The starting design was a 79-residue minibinder, modelled with its second and third helices lying against a mostly helical face of the target, a DUF1987 domain-containing protein from Flavobacteriales.

Target sequence: MDKLIIEETAQTPFINFDGKSGEMIIRGRSIPEDADQFWLPVLSWFESFMLSPTNTVTIQLDLEYFNISSSKRILFLLYKLNELSEAGSQVKVVWYYKKSDVDMYEVGQDYAYMVKVPFEFVVCKELELADL

Starting binder: GDNMTKEELIKKVNEILEKLENGEEITIKEFLFGSMVYLKYGAEKNPEYRKLLIKYLLSDDTDTEKAAFLLRLFRKSIQ

Co-folded model of the target and the binder:
């Protein structure tokens, strides 16, 4: 299955979903004006990937911020990841947050509590994000 | 989270319901709180509640009535 790659914009994140490695990356800002137009291809790709998933599946969520419509789709995606875990895949979420962004950390903890999937919390180094 | 009393849960749910019924936008933390309460205390007891939440997660962003309906279902289930 071909990778799904969507370039980042000011309102939508970079997407790099790799069905051969099981590595799924969401990075940037997610405030799409039309949540379905952006997210439907992403969720549909992931559901197709679930028909023949890798043994290990990792979703990296590296979002500076996102709106309520994106938070609904993220929750849906994480429930799909839980379904993969129940089907036998080893799954993980990597949740990135800035040390100064207490709200993003707490949001990640809230997701982790709900979805019964292991989360790894990674503090963003200011130099990595600030270098570009 | 984990240690809220039933009365505290109902109070927070009613605050969120009031916003939804008025057509006001809720915050991400309010969305996650409502979803957590719905899943942990409602959907663990009734698998149909989980299916209803999933349909809501894919619904139109302006569908505050569907969110309010789910929270009212939950509130009724614990009273």
């Amino acid at each position: 299955m071909d990778k799904l790659i969507i370039e980042e914009t000011a309102q939508t994140p970079f997407i790099n979903f790799d069905g051969k490695s099981g590595e799924m990356i969401i990075r940037g800002r997610s405030i799409p004006e039309d949540a379905d137009q952006f997210w439907l291809p992403v969720l549909s790709w992931f559901e197709s990937f679930m028909l023949s998933p890798t043994n290990t599946v990792t979703i990296q969520l590296d979002l500076e911020y996102f709106n309520i419509s994106s938070s609904k789709r993220i929750l849906f995606l994480l429930y799909k990841l839980n379904e993969l875990s129940e089907a036998g895949s080893q799954v993980k979420v990597v949740w990135y947050y800035k040390k100064s962004d207490v709200d993003m950390y707490e949001v990640g903890q809230d997701y982790a509590y709900m979805v019964k999937v292991p989360f790894e919390f990674v503090v963003c180094k200011e130099l990595e994000l600030a270098d570009l | 989270g984990d240690n809220m009393t039933k009365e505290e849960l109902i109070k927070k749910v009613n605050e969120i319901l009031e916003k939804l019924e008025n057509g006001e936008e809720i915050t991400i933390k309010e969305f996650l709180f409502g979803s957590m309460v719905y899943l942990k205390y409602g959907a663990e007891k009734n698998p149909e509640y989980r299916k209803l939440l999933i349909k809501y997660l894919l619904s139109d962003d302006t569908d505050t009535e569907k969110a309010a309906f789910l929270l009212r279902l939950f509130r009724k289930s614990i009273q």

Nothing here was measured: the structures were predicted, and each effect on binding was a computational judgement of the modelled interface.

On the binder's helix 2, I28, F31 and L32 covered a largely hydrophobic patch that included target I68, L75, V107, Y111 and M114, while K29 formed a salt bridge with target E106. Further along, binder M36 and K40 met target Y113, and L39 lay against target Y79. Helix 3 brought I54, L57 and L58 onto target F76. The binder loop after it, S59 to D61, hydrogen bonded to target S69, K72 and R73. Each step below was one swap in the binder, compared with the best design up to that point, which I'll call the reference.

Grafting D to P at position 61 onto the starting design was predicted to loosen its grip on the target greatly. The loop aspartate had packed against target S69 and hydrogen bonded to it. Proline kept the packing but could not make that bond, and the backbone hydrogen bond from binder S59 to target K72 disappeared too. Proline removes a negative charge and restricts the backbone, and either could have unsettled this loop.

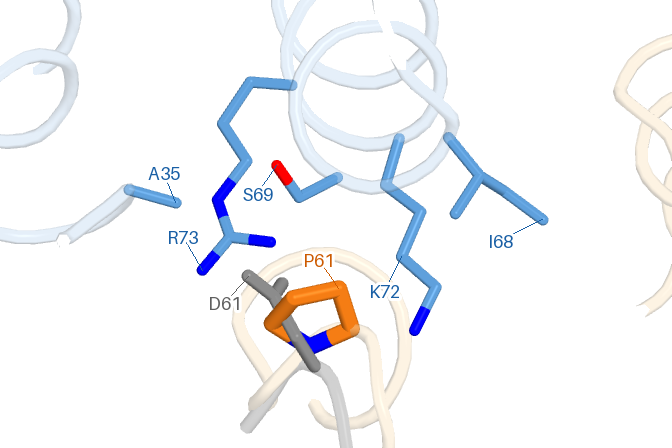
D to P at binder position 61, near target I68, S69, K72 and R73, with the old side chain in gray, the new one in orange and target residues in blue. These views use one predicted model apiece and draw its polar contacts as dashes; a bond that most other predictions lack is treated as absent in the text.

With D to K at the same position, predicted affinity was much lower than the reference's. The lysine found no steady contact in place of the aspartate's hold on target S69, and neighbouring binder D60 lost its backbone hydrogen bond to target K72. A positive side chain was probably a poor match for a surface already carrying K72 and R73.

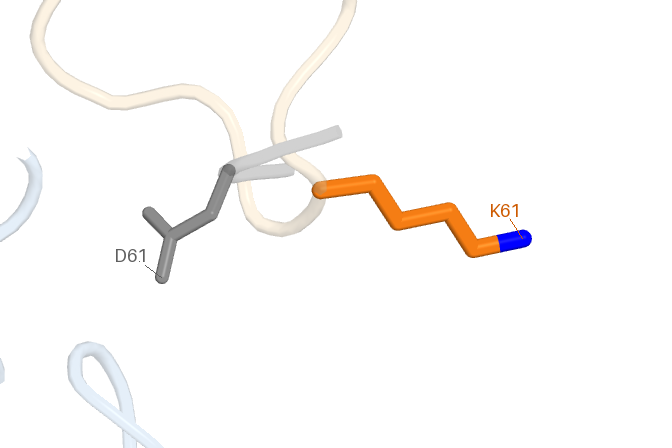
D to K at binder position 61, with the old binder laid onto the new pose and no target residue near enough to draw.

The model's verdict on F to I at position 31 was severely impaired binding. From helix 2, the phenylalanine had reached target I68, S71, K72 and L75. Isoleucine kept only I68 and K72, and binder L32 slipped off target D110. Both side chains are hydrophobic, so the likely problem was shape: a short, branched group could not cover what the flat ring had.

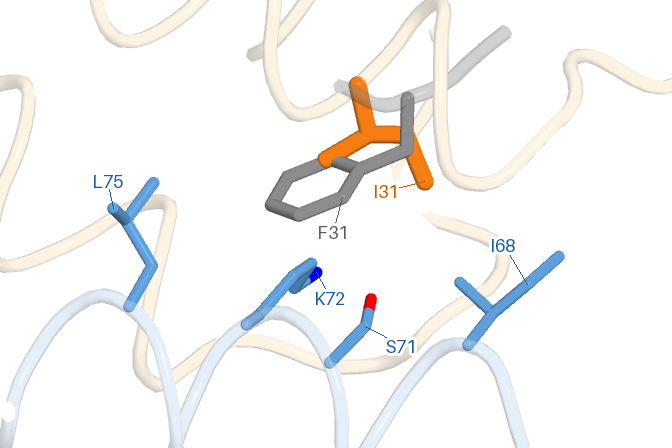
F to I at binder position 31, with target I68, S71, K72 and L75.

Putting L to K at position 32 into the reference weakened the modelled grip sharply. The leucine, also on helix 2, had nestled among target V107, D110, Y111 and M114. The variant could not be placed on the target with confidence, so there were no new contacts to interpret. My guess is that burying a charge among mostly nonpolar groups cost more than nearby D110 could repay.

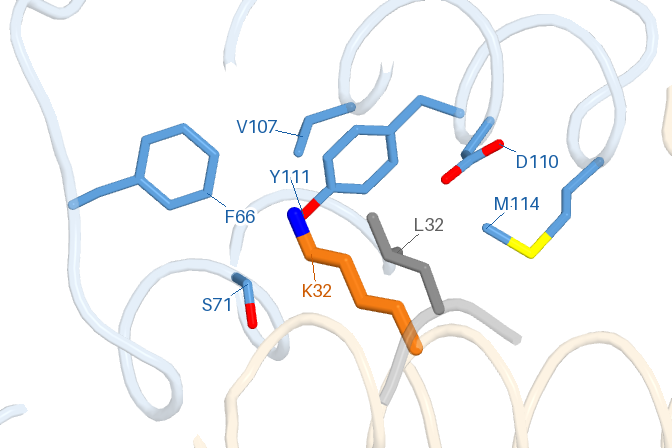
L to K at binder position 32, with the variant laid onto the earlier design's pose beside target V107, D110, Y111 and M114.

The L to F swap at position 53 gave higher predicted affinity than the reference. This helix 3 leucine had made no lasting contact with the target, whereas phenylalanine packed against target L75. The larger ring apparently bridged a gap to hydrophobic surface that leucine had left unused. F53 was carried forward in the new reference.

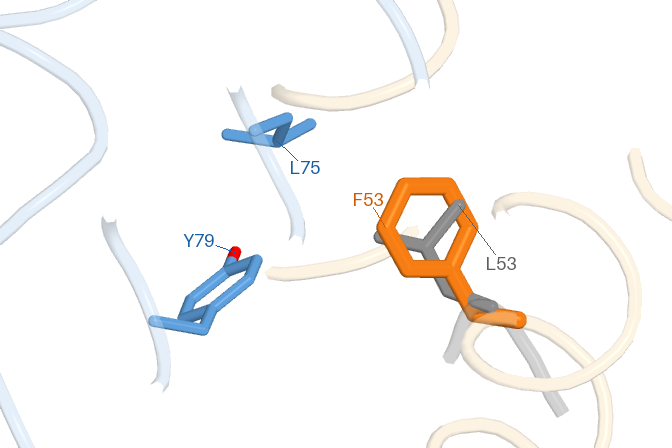
L to F at binder position 53, with target L75 and Y79.

For S to Y at position 59, the model reported impaired binding. In the reference, this loop serine made backbone hydrogen bonds to target K72 and R73, plus a side-chain hydrogen bond to K72. Tyrosine retained only the backbone bond to K72. It has a hydroxyl too, but at the far end of a bulky ring, presumably too distant to stand in for serine's.

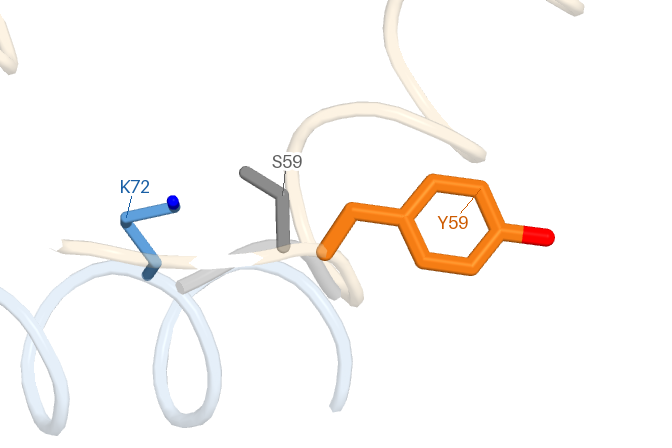
S to Y at binder position 59, with target K72.

Introducing D to Y at position 61 was expected to loosen the binder's hold. The aspartate in this reference rested on target S69, while the tyrosine only grazed target K72. Binder D60 also ended up close to target D36, bringing like charges together. The ring seemed to gain little packing in return for giving up a small acidic side chain.

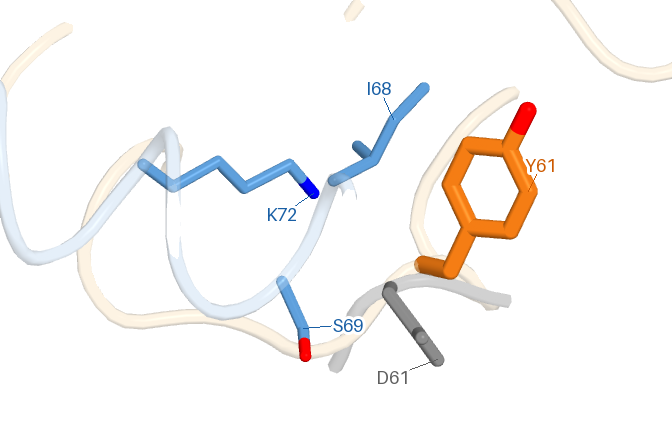
D to Y at binder position 61, with target I68, S69 and K72.

Affinity came out higher in the prediction for L to Q at position 39. The helix 2 leucine had simply packed against target Y79, and glutamine hydrogen bonded to it instead. Binder F53 and L57 also gained packing on that tyrosine. A tyrosine offers both a polar hydroxyl and a nonpolar ring, and this arrangement plausibly made better use of the two. Q39 joined F53 in the reference.

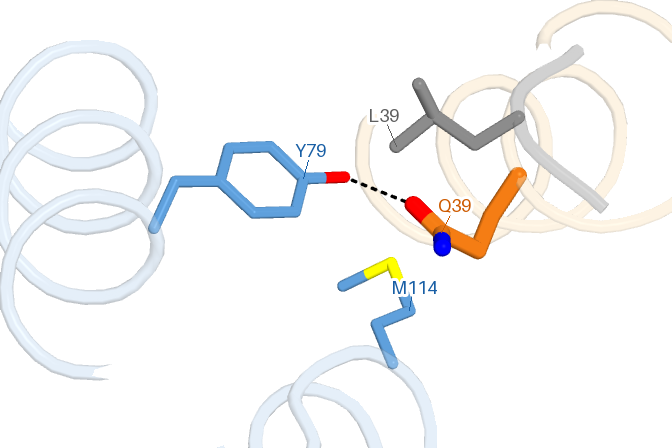
L to Q at binder position 39, with target Y79 and M114.

Computed binding after L to M at position 32 was essentially unaltered. Methionine kept the leucine's contacts with target D110 and Y111 but not the one with M114, and binder I28 came away from target S71. Those losses evidently mattered little. Set beside the lysine result, this suggested that the site tolerated a change of shape as long as the side chain stayed hydrophobic. The reference kept L32.

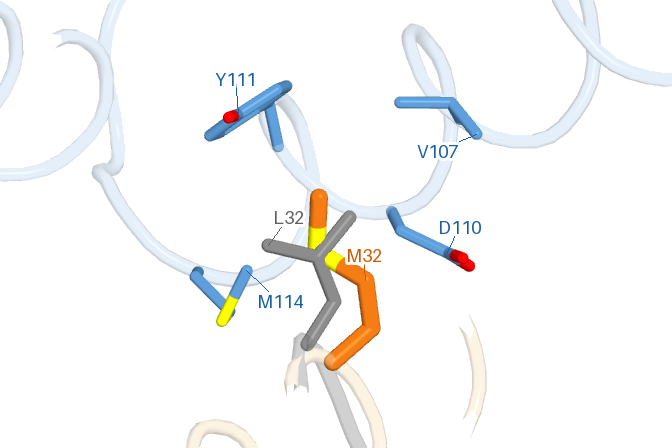
L to M at binder position 32, with target V107, D110, Y111 and M114.

Grafting F to Y at position 31 onto the reference greatly loosened its predicted grip. Phenylalanine had still been sitting against target I68, S71, K72 and L75, but the tyrosine variant gave no trustworthy pose, so any explanation is tentative. The added hydroxyl may have lacked room or a bonding partner. Together with the isoleucine result, that pointed to a snug site suited to a plain aromatic ring.

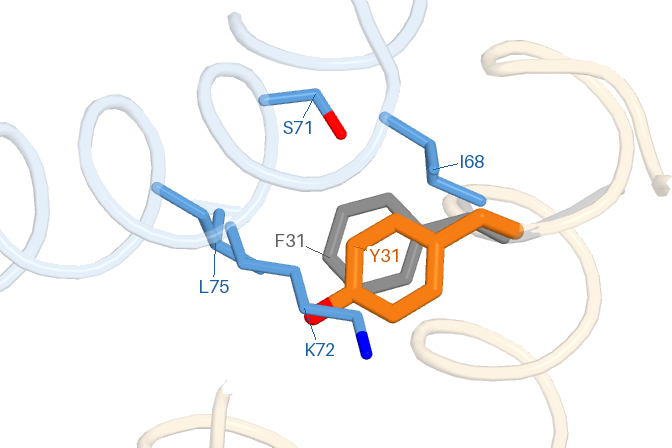
F to Y at binder position 31, with target I68, S71, K72 and L75.

The variant with Q to A at position 39 had far lower predicted affinity than the reference. The hydrogen bond to target Y79 was gone, and alanine's methyl group hardly reached that residue. So glutamine's earlier advantage was unlikely to have come merely from removing leucine. The position seemed to need enough length to meet Y79, preferably with a polar tip.

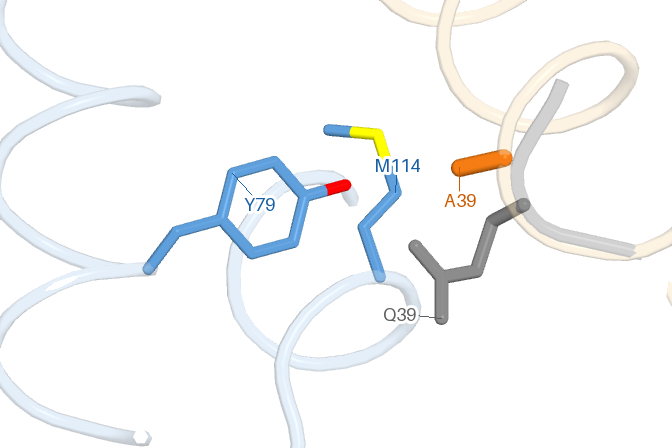
Q to A at binder position 39, with target Y79 and M114.

The model returned improved binding for I to M at position 54. On helix 3, isoleucine had touched only target F76, while methionine spanned F76 and Y79. Binder Q39 gained packing on Y79 as well, and binder K40 hydrogen bonded to the backbone of target Y113, although binder D60 lost its backbone bond to target K72. The longer, more flexible side chain probably fitted better across the two aromatic rings. M54 went into the reference alongside F53 and Q39.

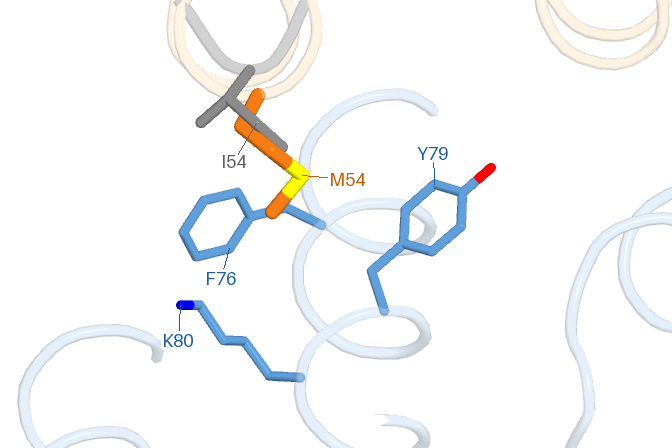
I to M at binder position 54, with target F76, Y79 and K80.

Making the F to I swap at position 53 was predicted to weaken the grip drastically. By then the phenylalanine lay against both target L75 and Y79, and isoleucine held neither. Binder Q39 lost its hydrogen bond and packing with Y79, and binder M36 left target M114. A new salt bridge from binder R50 to target E83 did not make up for it. Like the original leucine, isoleucine seemed too short, and the ring may also have been supporting its neighbours around Y79.

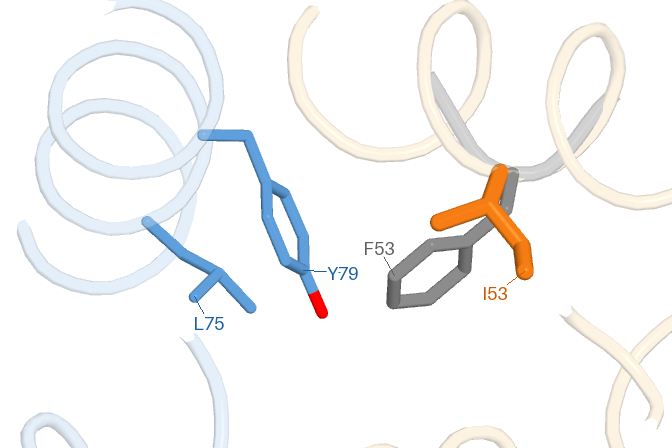
F to I at binder position 53, with target L75 and Y79.

Tried on this newer reference, D to K at position 61 gave much lower computed affinity. Here the aspartate packed against target I68 and S69 and formed a salt bridge with target K72, while lysine made no stable contact. Binder S35 and Q39 also came off target M114, and binder K40 lost its bond to the Y113 backbone. The R50 bridge to target E83 reappeared, again without a rescue. Reversing the charge beside K72 was the likeliest cause.

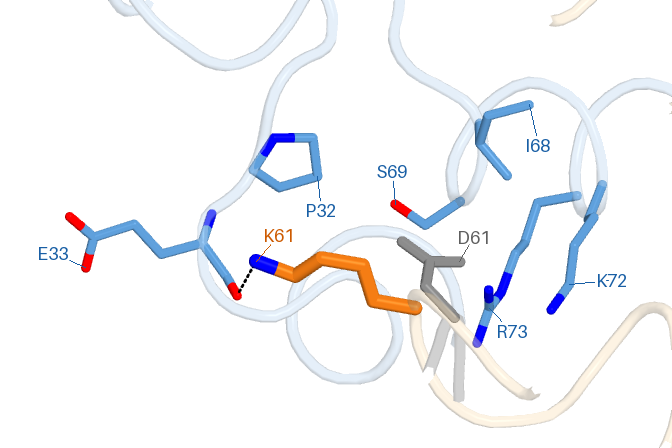
D to K at binder position 61, with target residues including I68, S69, K72 and R73.

The prediction for S to R at position 35 was heavily impaired binding. This small helix 2 residue had touched target M114. Arginine reached target L75, Y79 and M114 and hydrogen bonded to Y79. Elsewhere, binder K29 gained a salt bridge to target D103, and binder Q39 a hydrogen bond to the M114 backbone. However, Q39 stopped packing on Y79, and binder K40 lost both its bond and its packing with target Y113. The gains alone would not have suggested this outcome. Possibly the bulky, charged group crowded a spot that had already fitted well.

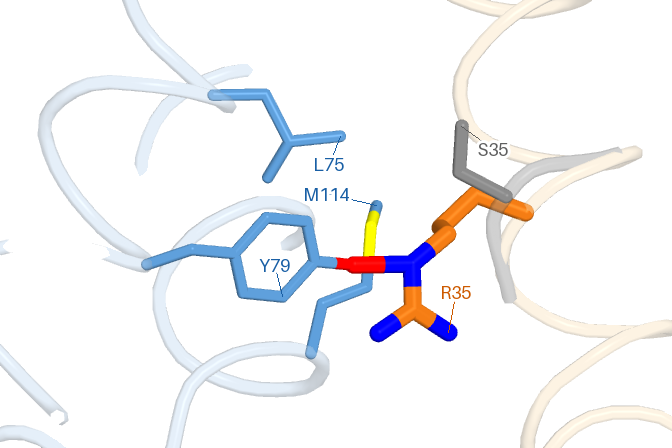
S to R at binder position 35, with target L75, Y79 and M114.

Placing D to Y at position 61 on the same reference loosened the modelled grip greatly. Tyrosine kept the contact with target I68 but gave up the S69 packing and the K72 salt bridge. Binder I28 also left target N67, and binder S35 and Q39 left target M114. Proline, lysine and tyrosine had all fared worse than aspartate here, consistent with a preference for a short, acidic side chain.

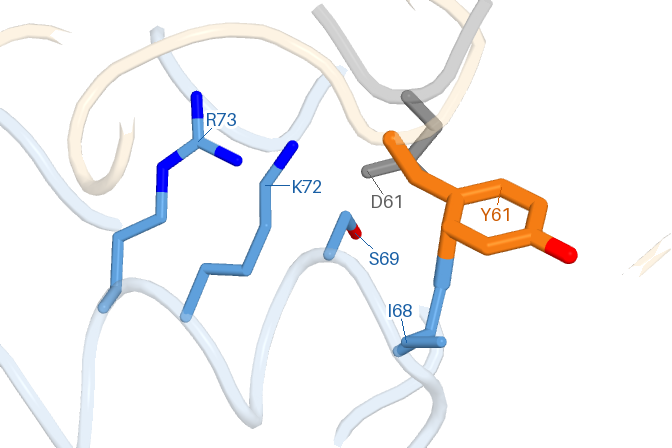
D to Y at binder position 61, with target I68, S69, K72 and R73.

The best design overall carried three swaps: L to F at position 53, L to Q at position 39 and I to M at position 54. It was predicted to bind far better than the starting design, with a confidently modelled interface.

Final binder: GDNMTKEELIKKVNEILEKLENGEEITIKEFLFGSMVYQKYGAEKNPEYRKLFMKYLLSDDTDTEKAAFLLRLFRKSIQ

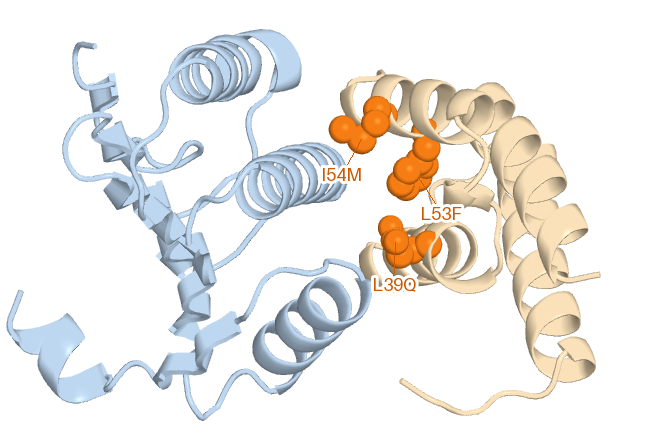
The whole final complex, with the target in pale blue, the binder in pale orange and the side chains that differ from the start as orange spheres.

Taken together, the predictions favored a binder that surrounds target Y79 and covers neighbouring L75 and F76. That meant an aromatic ring at binder position 53, a flexible hydrophobic chain at 54 and a long hydrogen-bonding side chain at 39. On helix 2, they favored phenylalanine at 31 against target I68 and L75, leucine or methionine at 32 by target Y111, and small serine at 35. In the loop facing target K72 and R73, they favored serine at 59 and aspartate at 61. Binder I28, K29, M36, K40, Y56, L57 and L58 also carried the modelled interface, but were never varied.

The changes to avoid, by the same predictions, were positive charge at 32, 35 or 61, shorter side chains at 31, 39 or 53, a hydroxyl on the ring at 31, tyrosine at 59 or 61, and proline at 61.